The target, a PadR family transcriptional regulator from Bacillota, presents a difficult mix of chemistry. A helix bearing Glu49, Lys50, Met51 and Ser52 runs into a loop containing Glu53, Gly54, Val55 and Ile57. A binder must therefore satisfy charges of both signs while covering small hydrophobic patches beside them.

Target: MAKKETSEKRSGTPASMKESLKKATTEMLVLCMLRQRPMYTYEMMQAIEKMSEGVLIFNTLYLAIYRLQNNGYIQEADKVLSPDNRVRVYFSVTEEGNRYFEDIKKEYQLITSVIDGILSQDGKMLEEEDS

The starting binder is an antibody Fv, with each chain numbered sequentially. VH Tyr32 lies against target Val55, VH Phe33 against Glu53 and Gly54, and VH Phe56 against Glu49, Gly54 and Ile57. VL Arg90 forms a salt bridge with target Glu53, but VH Asp35 and Glu50 bring like charge near that same residue.

Starting design, VH and VL: VH: EVKLEESGGGLVQPGGSMKLSCAASGFEFSDYFMDWVRQSPEKGLEWVAEIRSKSFDYAIHYAESVKGRFTVSRDDSKSSVYLQMNSLRAEDTGIYYCSGPMGFYWGQGTLVTVSA VL: QVVLTQSPGIMSASPGEKVTITCSASSSVQLFYWFQQKPGTSPKLWIYSASKLASGVPARFRGSGSGTSYSLTISRMEAEDAATYYCQQRWIEPKTFGGGTKLEIK

The two are predicted to dock like this:
Amino acid sequence: MAKKETSEKRSGTPASMKESLKKATTEMLVLCMLRQRPMYTYEMMQAIEKMSEGVLIFNTLYLAIYRLQNNGYIQEADKVLSPDNRVRVYFSVTEEGNRYFEDIKKEYQLITSVIDGILSQDGKMLEEEDS
Amino acid sequence: EVKLEESGGGLVQPGGSMKLSCAASGFEFSDYFMDWVRQSPEKGLEWVAEIRSKSFDYAIHYAESVKGRFTVSRDDSKSSVYLQMNSLRAEDTGIYYCSGPMGFYWGQGTLVTVSA
Amino acid sequence: QVVLTQSPGIMSASPGEKVTITCSASSSVQLFYWFQQKPGTSPKLWIYSASKLASGVPARFRGSGSGTSYSLTISRMEAEDAATYYCQQRWIEPKTFGGGTKLEIK
């Protein structure tokens, strides 16, 4: 009769931080994969998984692909019948998508550098407070 | 901080058995693949085995030189990875390291000497 | 499996000299690492993803390359850089290492 589901943490854990970082970087990672060559969704997921040695696992890329497509950063390249007789929709990066990728990669690198800088001051922050 | 500590090495006769342990701390162990790597003067660094995370059904891969003789396992509740070594040969002599996540961290190693 | 060939096998450099160590792969790879090892210690990650310096690695180190050709460069040799350097690829199973380059100080 007692319910314990309400005691289970859903935020404020290392796992929840990891999921937030995955969500924030999904579009950038999709663009990174497609800049190598056209790919279909599962192929992109498998490539990221292999490159991260299982650290980054995506159950779906639907929302990221939808947003990138809506903004004109990727487009459907072709529909191909795979060896297993499935229709696979390949995506490719547009010229705008390439520029967007370069912009968000630079922003990511800046933000992560700033964050790392703050973290390096752990235990030393605010020692120069005004008296 | 990430720590990996190997143990269980020592002297063993050819044909003997030995089990190595690696205790891990400082990261969410169950999320990561773990590797065993060995080093000898004659062959240098040699990858031995990989055991994947629970999300990958603990899939295991071995170097051909150890297939059928070595068994890798892990216990996520103890944040530990193990290497059971059977039918040991002189060429298995070396320092054995555990390594992960993604090969970023290595333990100090444990020496295995296979000699009559 | 991918064979990694390091060159040179051994070399000496005076303080302040530029040092370049190469590693060539028998087929195209990614996830390329460099390790530094000093006697009596375990290998330490030095460079990952071909060009990213690991934490604590001096800025005089640089990694570069792609595909089948990779290099590690020290812009100005210092005494503490004397060590053995290993390359590794993690892209094609089995993961493989180079044979090492022993770098000595003159």
């Amino acid at each position: 009769m007692a319910k314990k589901e309400t005691s289970e943490k859903r935020s404020g854990t290392p796992a929840s931080m990891k999921e937030s970082l995955k969500k924030a970087t999904t579009e950038m990672l999709v663009l990174c994969m497609l800049r190598q060559r056209p790919m279909y969704t599962y192929e992109m997921m498998q490539a990221i998984e292999k490159m991260s040695e299982g650290v980054l696992i995506f159950n779906t890329l639907y929302l990221a692909i939808y947003r990138l497509q809506n903004n004109g950063y990727i487009q459907e390249a072709d529909k191909v019948l795979s060896p297993d007789n499935r229709v696979r929709v390949y995506f490719s990066v547009t010229e705008e998508g390439n520029r967007y990728f370069e912009d968000i990669k630079k922003e990511y690198q800046l933000i992560t550098s700033v964050i790392d800088g703050i973290l390096s001051q752990d235990g030393k922050m605010l020692e120069e407070e005004d008296s | 901080e990430v720590k990996l500590e190997e143990s269980g090495g020592g002297l063993v006769q050819p044909g003997g058995s030995m089990k190595l342990s690696c205790a891990a701390s400082g990261f969410e162990f169950s999320d990561y693949f773990m590797d065993w790597v060995r080093q000898s003067p004659e062959k240098g660094l040699e990858w031995v085995a990989e055991i994947r995370s629970k999300s990958f059904d603990y899939a295991i891969h071995y170097a051909e030189s150890v297939k059928g003789r070595f068994t890798v396992s892990r216990d996520d509740s103890k944040s530990s990875v193990y290497l059971q070594m059977n039918s040991l040969r002189a060429e298995d002599t070396g320092i054995y390291y555990c390594s992960g996540p993604m090969g970023f961290y290595w333990g100090q190693g444990t020496l295995v000497t296979v000699s009559a | 499996q991918v064979v990694l060939t390091q060159s040179p096998g051994i070399m000496s450099a005076s303080p302040g000299e530029k040092v370049t160590i190469t590693c060539s792969a028998s087929s195209s790879v990614q996830l390329f690492y460099w390790f530094q090892q000093k006697p009596g210690t375990s290998p330490k990650l030095w460079i990952y993803s071909a060009s990213k310096l690991a934490s604590g690695v001096p800025a005089r180190f640089r990694g570069s390359g792609s595909g089948t050709s990779y290099s590690l460069t020290i812009s100005r040799m210092e005494a503490e850089d004397a060590a053995t350097y290993y390359c590794q690829q993690r892209w094609i199973e089995p993961k493989t290492f180079g044979g090492g380059t022993k770098l000595e100080i003159k």

All structures and binding outcomes here are computational estimates drawn from predicted interfaces; none has been measured.

## Candidate 1: VH 32 and 101

The mutations are VH tyrosine 32 to isoleucine and proline 101 to isoleucine. For the binder carrying them, association with the target is predicted to be favored over the template, here the starting design. Ile32, in CDR-H1, keeps the contact with target Val55 and adds Gly54; Ile101, in CDR-H3, reaches Val55 only lightly, where Pro101 had no steady contact. The binder also shifts, so that VH Phe56 leaves Gly54 and Ile57 while VH Asp31 gains Ile57. A plausible reason is that aliphatic side chains suit the small, nonpolar Val55. This candidate becomes the template.

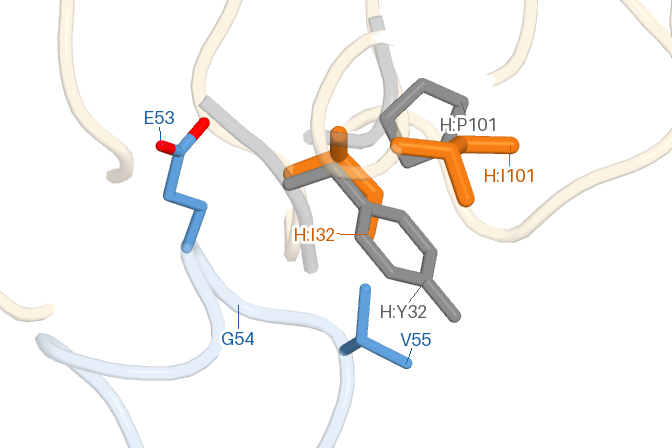
VH tyrosine 32 to isoleucine and proline 101 to isoleucine near target Glu53, Gly54 and Val55, with old side chains in gray, new ones in orange and target residues in blue. These views use one predicted model apiece and draw its polar contacts as dashes; the text follows the consensus of the predictions, so the two can differ.

## Candidate 2: VH 32 and 56

The mutations are VH isoleucine 32 to histidine and phenylalanine 56 to methionine. As far as binding the target goes, the pair is predicted to be detrimental. His32 keeps Val55 but loses Gly54. In CDR-H2, Phe56 lies across target Gln46, Glu49 and Lys50 in the template, and Met56 gives up Gln46. New contacts from VH Ser53 to Glu49 and VH Met102 to Val55 do not compensate. Polar histidine probably suits the Val55 patch less well than isoleucine, though the two changes are not separated. The template stays.

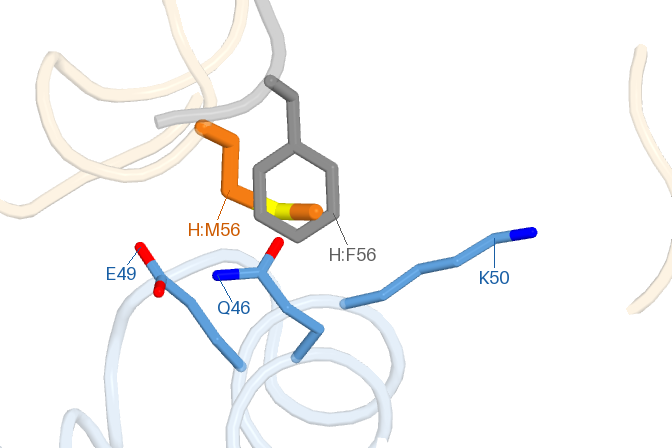
VH phenylalanine 56 to methionine beside target Gln46, Glu49 and Lys50.

## Candidate 3: VH 31, 56 and 101

The mutations are VH aspartate 31 to tryptophan, phenylalanine 56 to tyrosine and isoleucine 101 to methionine. When introduced into this binder, they are predicted to impair binding to the target severely. In the template, Asp31 touches target Ile57, Phe56 covers Gln46, Glu49 and Lys50, and Ile101 grazes Val55. The model places the new complex too uncertainly for its contacts to be read. The much larger tryptophan may be hard to accommodate, but any of the three could be responsible. The template is unchanged.

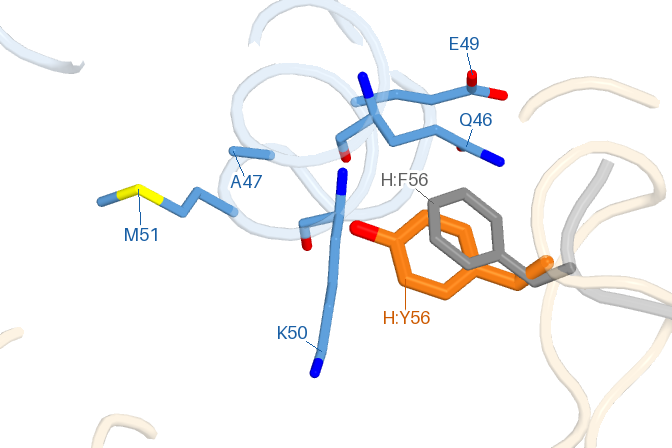
VH phenylalanine 56 to tyrosine, laid onto the template's pose, near target Gln46, Ala47, Glu49, Lys50 and Met51.

## Candidate 4: VH 53 and 101

The mutations are VH serine 53 to leucine and isoleucine 101 to phenylalanine. For the binder carrying them, association with the target is predicted to be strongly disfavored relative to the template. Ser53 lightly touches target Glu49, and Ile101 does the same to Val55; neither replacement has a reliably modelled position. Leucine offers nothing polar to the charged Glu49, which may contribute, but the mutations are not tested apart. The template is retained.

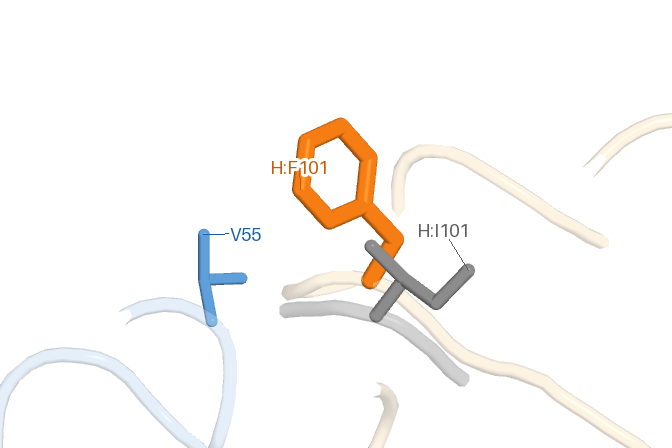
VH isoleucine 101 to phenylalanine near target Val55.

## Candidate 5: VH 31 and 101

The mutations are VH aspartate 31 to glutamate and isoleucine 101 to arginine. As far as binding the target goes, the pair is predicted to be neutral. Glu31 keeps the contact with target Ile57, while Arg101 trades a slight touch on Val55 for proximity to Lys18, which carries the same charge. Glutamate preserves the acidic character of aspartate, which may be why position 31 tolerates it. With no predicted gain, the template stays.

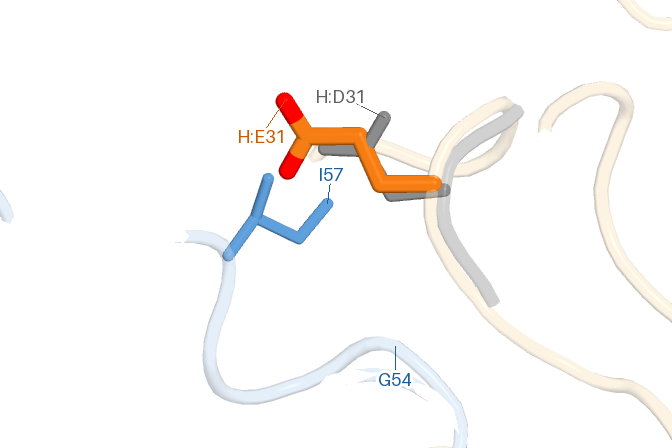
VH aspartate 31 to glutamate near target Gly54 and Ile57.

## Candidate 6: VH 31 and 52, VL 31

The mutations are VH aspartate 31 to histidine, VH arginine 52 to tyrosine and VL leucine 31 to phenylalanine. When introduced into this binder, they are predicted to improve binding to the target. His31 still meets Ile57, and VL Phe31 gains a faint contact with Met51. The clearest change is in CDR-H2: Arg52 sits near the like-charged target Lys50, whereas Tyr52 lies against it. Replacing repulsion with an uncharged aromatic contact is a likely contributor, although the three mutations arrive together. This candidate becomes the template.

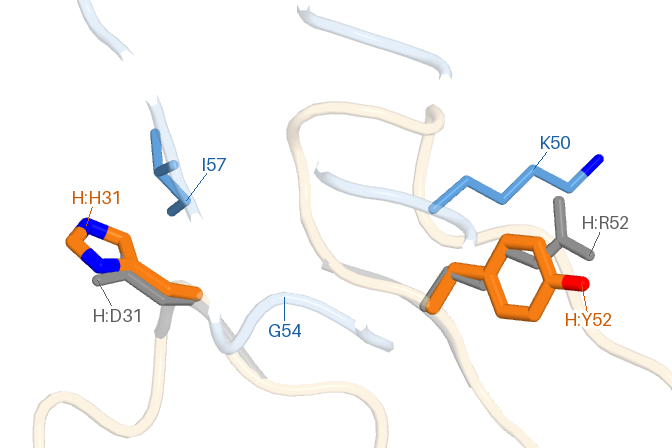
VH aspartate 31 to histidine and arginine 52 to tyrosine near target Lys50, Gly54 and Ile57.

## Candidate 7: VH 32 and 101

The mutations are VH isoleucine 32 to leucine and isoleucine 101 to proline. For the binder carrying them, association with the target is predicted to be strongly disfavored relative to the template. Yet Leu32 retains Gly54 and Val55, and Pro101 contacts Val55 more fully than Ile101 does. The binder's placement shifts, but the listed contacts do not explain so large a loss. The template is kept.

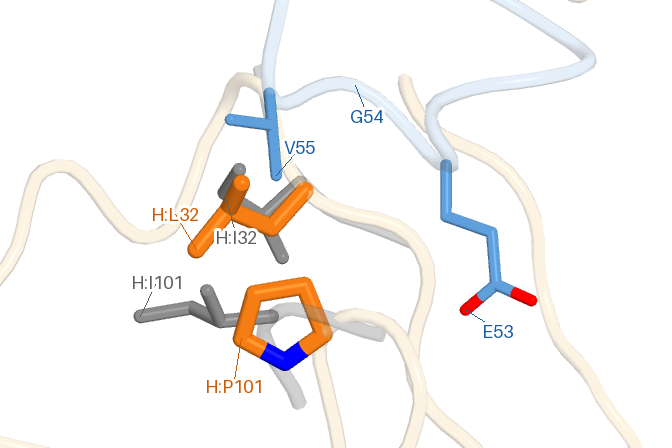
VH isoleucine 32 to leucine and isoleucine 101 to proline near target Glu53, Gly54 and Val55.

## Candidate 8: VH 32, 55 and 101

The mutations are VH isoleucine 32 to tyrosine, serine 55 to glutamate and isoleucine 101 to arginine. As far as binding the target goes, the set is predicted to be highly detrimental. Ser55, in CDR-H2, hydrogen-bonds to target Glu49 in the template; the new complex has no dependable placement. Glutamate at 55 would put negative charge near an acidic residue, a probable though unisolated cost. The template is unchanged.

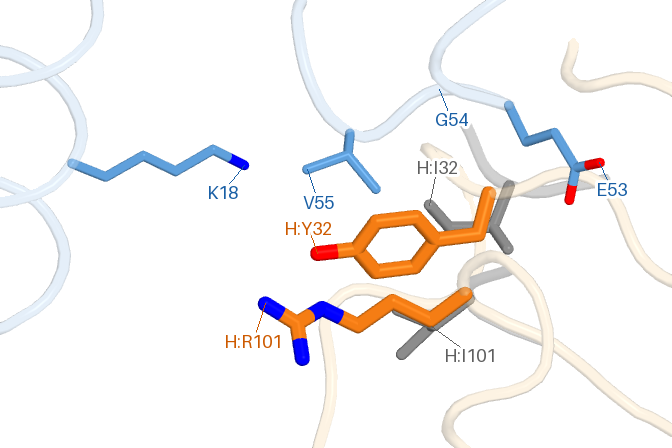
VH isoleucine 32 to tyrosine and isoleucine 101 to arginine near target Lys18, Glu53, Gly54 and Val55.

## Candidate 9: VH 32 and 50, VL 52

The mutations are VH isoleucine 32 to phenylalanine, VH glutamate 50 to aspartate and VL lysine 52 to serine. When introduced into this binder, they are predicted to impair binding to the target severely. Ile32 covers Gly54 and Val55, Glu50 has no steady contact, and VL Lys52, in CDR-L2, forms a salt bridge with target Asp116. Uncharged serine cannot replace that salt bridge, a likely part of the loss, but the new pose is too uncertain to apportion blame. The template stays.

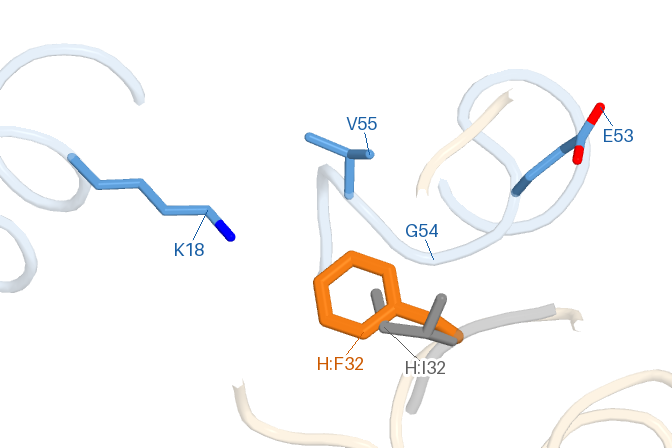
VH isoleucine 32 to phenylalanine near target Lys18, Glu53, Gly54 and Val55.

## Candidate 10: VH 55 and 56, VL 52

The mutations are VH serine 55 to tyrosine, VH phenylalanine 56 to histidine and VL lysine 52 to histidine. For the binder carrying them, association with the target is predicted to be strongly disfavored relative to the template. Three template interactions are put at risk: Ser55 with Glu49, Phe56 with Gln46, Glu49 and Lys50, and VL Lys52 with Asp116. Histidine is smaller and more polar than phenylalanine, so it may cover the helix less well, but the unreliable pose leaves this open. The template is retained.

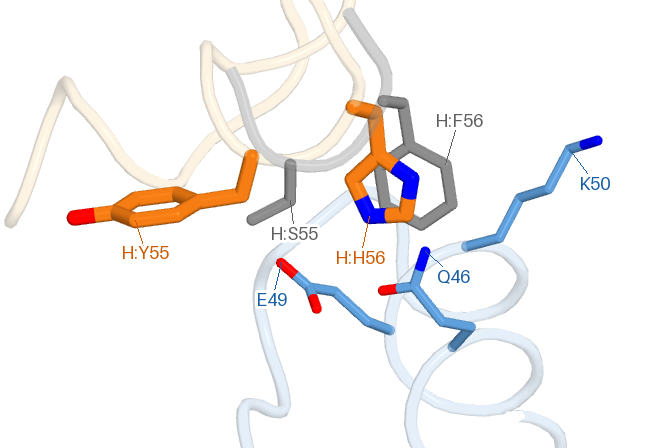
VH phenylalanine 56 to histidine and serine 55 to tyrosine near target Gln46, Glu49 and Lys50.

## Candidate 11: VH 31 and 101, VL 30

The mutations are VH histidine 31 to aspartate, VH isoleucine 101 to proline and VL glutamine 30 to asparagine. As far as binding the target goes, the set is predicted to be highly detrimental. Asp31 keeps Ile57, Pro101 gains a fuller contact with Val55, and VL position 30 has no steady contact before or after. The contacts therefore do not account for the loss. The template is unchanged.

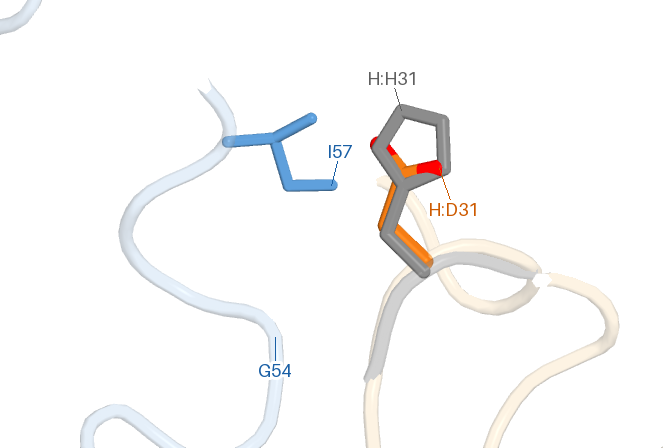
VH histidine 31 to aspartate near target Gly54 and Ile57.

## Candidate 12: VH 50 and 55

The mutations are VH glutamate 50 to tyrosine and serine 55 to asparagine. When introduced into this binder, they are predicted to have no appreciable effect on binding to the target. Tyr50 gains a hydrogen bond and close contact with Glu53, while Asn55 keeps the hydrogen bond to Glu49 and adds contact there. Asparagine, like serine, is polar and uncharged, which may explain why it is tolerated. The added contacts bring no predicted benefit, so the template stays.

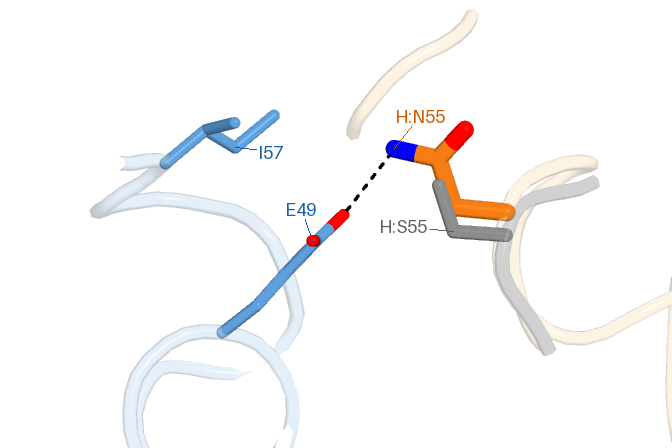
VH serine 55 to asparagine near target Glu49 and Ile57.

## Candidate 13: VH 31 and 52

The mutations are VH histidine 31 to serine and tyrosine 52 to histidine. For the binder carrying them, association with the target is predicted to be on par with the template. Ser31 only grazes Glu53, Gly54 and Ile57, and His52 touches Lys50 more weakly than Tyr52 does. That these thinner contacts carry no visible cost suggests some latitude at both positions. The template is kept.

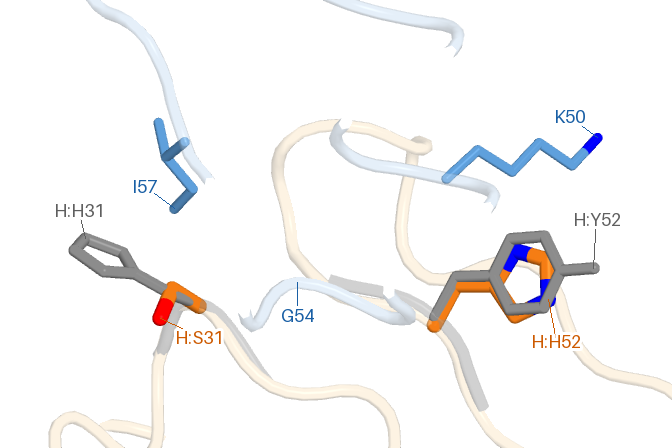
VH histidine 31 to serine and tyrosine 52 to histidine near target Lys50, Gly54 and Ile57.

## Candidate 14: VH 32 and 56

The mutations are VH isoleucine 32 to leucine and phenylalanine 56 to leucine. As far as binding the target goes, the pair is predicted to be highly detrimental. The template's contacts from Ile32 to Gly54 and Val55, and from Phe56 to Gln46, Glu49 and Lys50, cannot be traced in the poorly defined new pose. Leucine lacks the broad aromatic face of phenylalanine, a possible cause at position 56. The template stays.

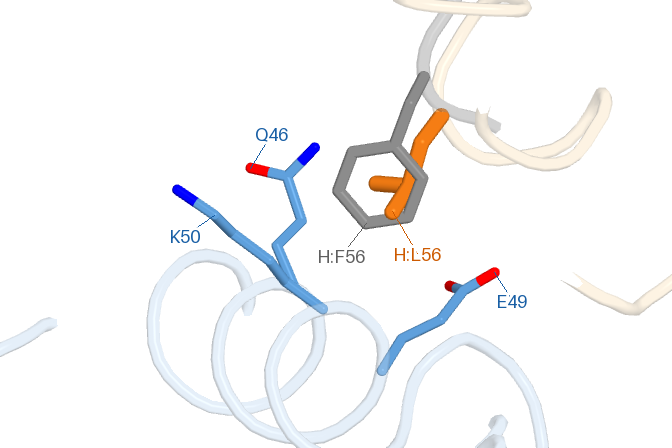
VH phenylalanine 56 to leucine near target Gln46, Glu49 and Lys50.

## Candidate 15: VH 31 and VL 30

The mutations are VH histidine 31 to aspartate and VL glutamine 30 to serine. When introduced into this binder, they are predicted to improve binding to the target. Asp31 maintains the contact with Ile57, and VL Ser30, like Gln30, makes no steady contact. The gain is thus not explained by the contacts, nor can it be assigned to either mutation. This candidate becomes the template.

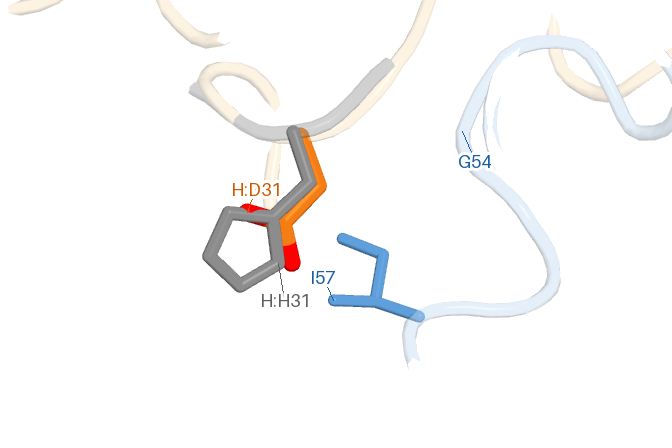
VH histidine 31 to aspartate near target Gly54 and Ile57.

## Candidate 16: VH 33 and 55

The mutations are VH phenylalanine 33 to tyrosine and serine 55 to asparagine. For the binder carrying them, association with the target is predicted to be strongly disfavored relative to the template. Tyr33 keeps the backbone hydrogen bond and side-chain contact with Glu53 but loses Lys50; the binder shifts, and VH Tyr52 leaves Lys50 too. Asn55 still hydrogen-bonds to Glu49. The hydroxyl added at position 33 may fit poorly, though the pair is not separated. The template is retained.

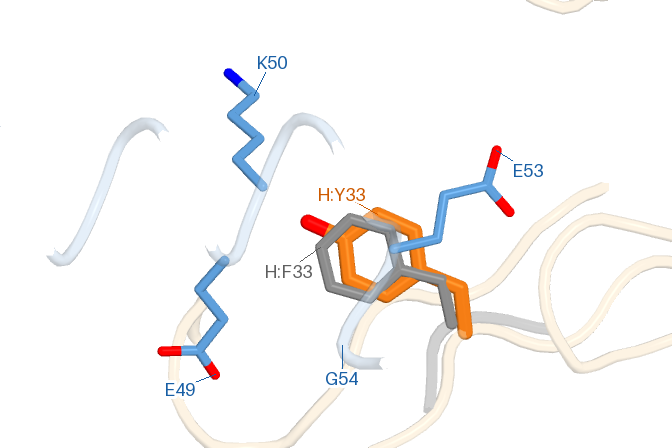
VH phenylalanine 33 to tyrosine near target Glu49, Lys50, Glu53 and Gly54.

## The best design and what this target asks of a binder

The best design is candidate 15, predicted to bind far better than the starting design, with a confidently modelled interface.

Final design, VH and VL: VH: EVKLEESGGGLVQPGGSMKLSCAASGFEFSDIFMDWVRQSPEKGLEWVAEIYSKSFDYAIHYAESVKGRFTVSRDDSKSSVYLQMNSLRAEDTGIYYCSGIMGFYWGQGTLVTVSA VL: QVVLTQSPGIMSASPGEKVTITCSASSSVSFFYWFQQKPGTSPKLWIYSASKLASGVPARFRGSGSGTSYSLTISRMEAEDAATYYCQQRWIEPKTFGGGTKLEIK

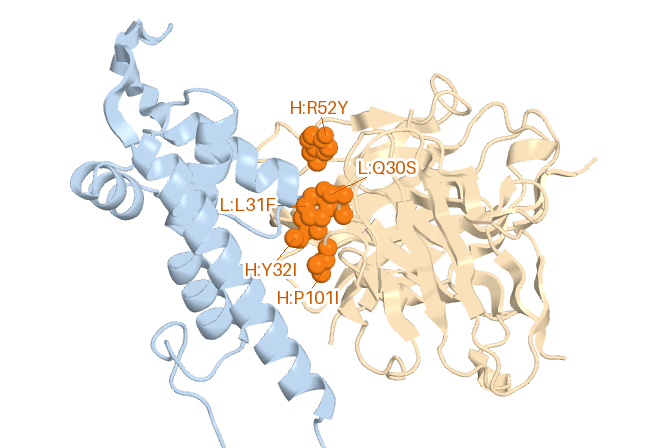
The whole final complex, with the target in pale blue, the binder in pale orange and side chains that differ from the start shown as orange spheres.

The predictions favor a hydrophobic VH core. Isoleucine at 32 serves Gly54 and Val55; histidine, leucine, tyrosine and phenylalanine there all occur in losing candidates, though always with other mutations. Phenylalanine at 56 covers Gln46, Glu49 and Lys50, and methionine, tyrosine, histidine and leucine fare no better, with the same caveat. Phenylalanine at 33 spans Lys50 and Glu53.

Around this core, polarity and charge need matching. Near Lys50, VH position 52 favors an uncharged aromatic over arginine. Near Glu49, position 55 favors a small polar residue; glutamate and tyrosine appear only in failures. Position 31 is forgiving of aspartate, glutamate, histidine and serine, but tryptophan appears in a failure. At 101, isoleucine is the safest choice, and proline is best avoided, although its contacts do not show why.

On VL, the predictions favor keeping positive charge: Lys52 pairs with Asp116, and Arg90 and Lys95 pair with Glu53. Only Lys52 is varied, and always alongside other mutations. VL Trp91 against Met51 and VH Met102 against Ser52 and Glu53 complete the interface, but remain untested.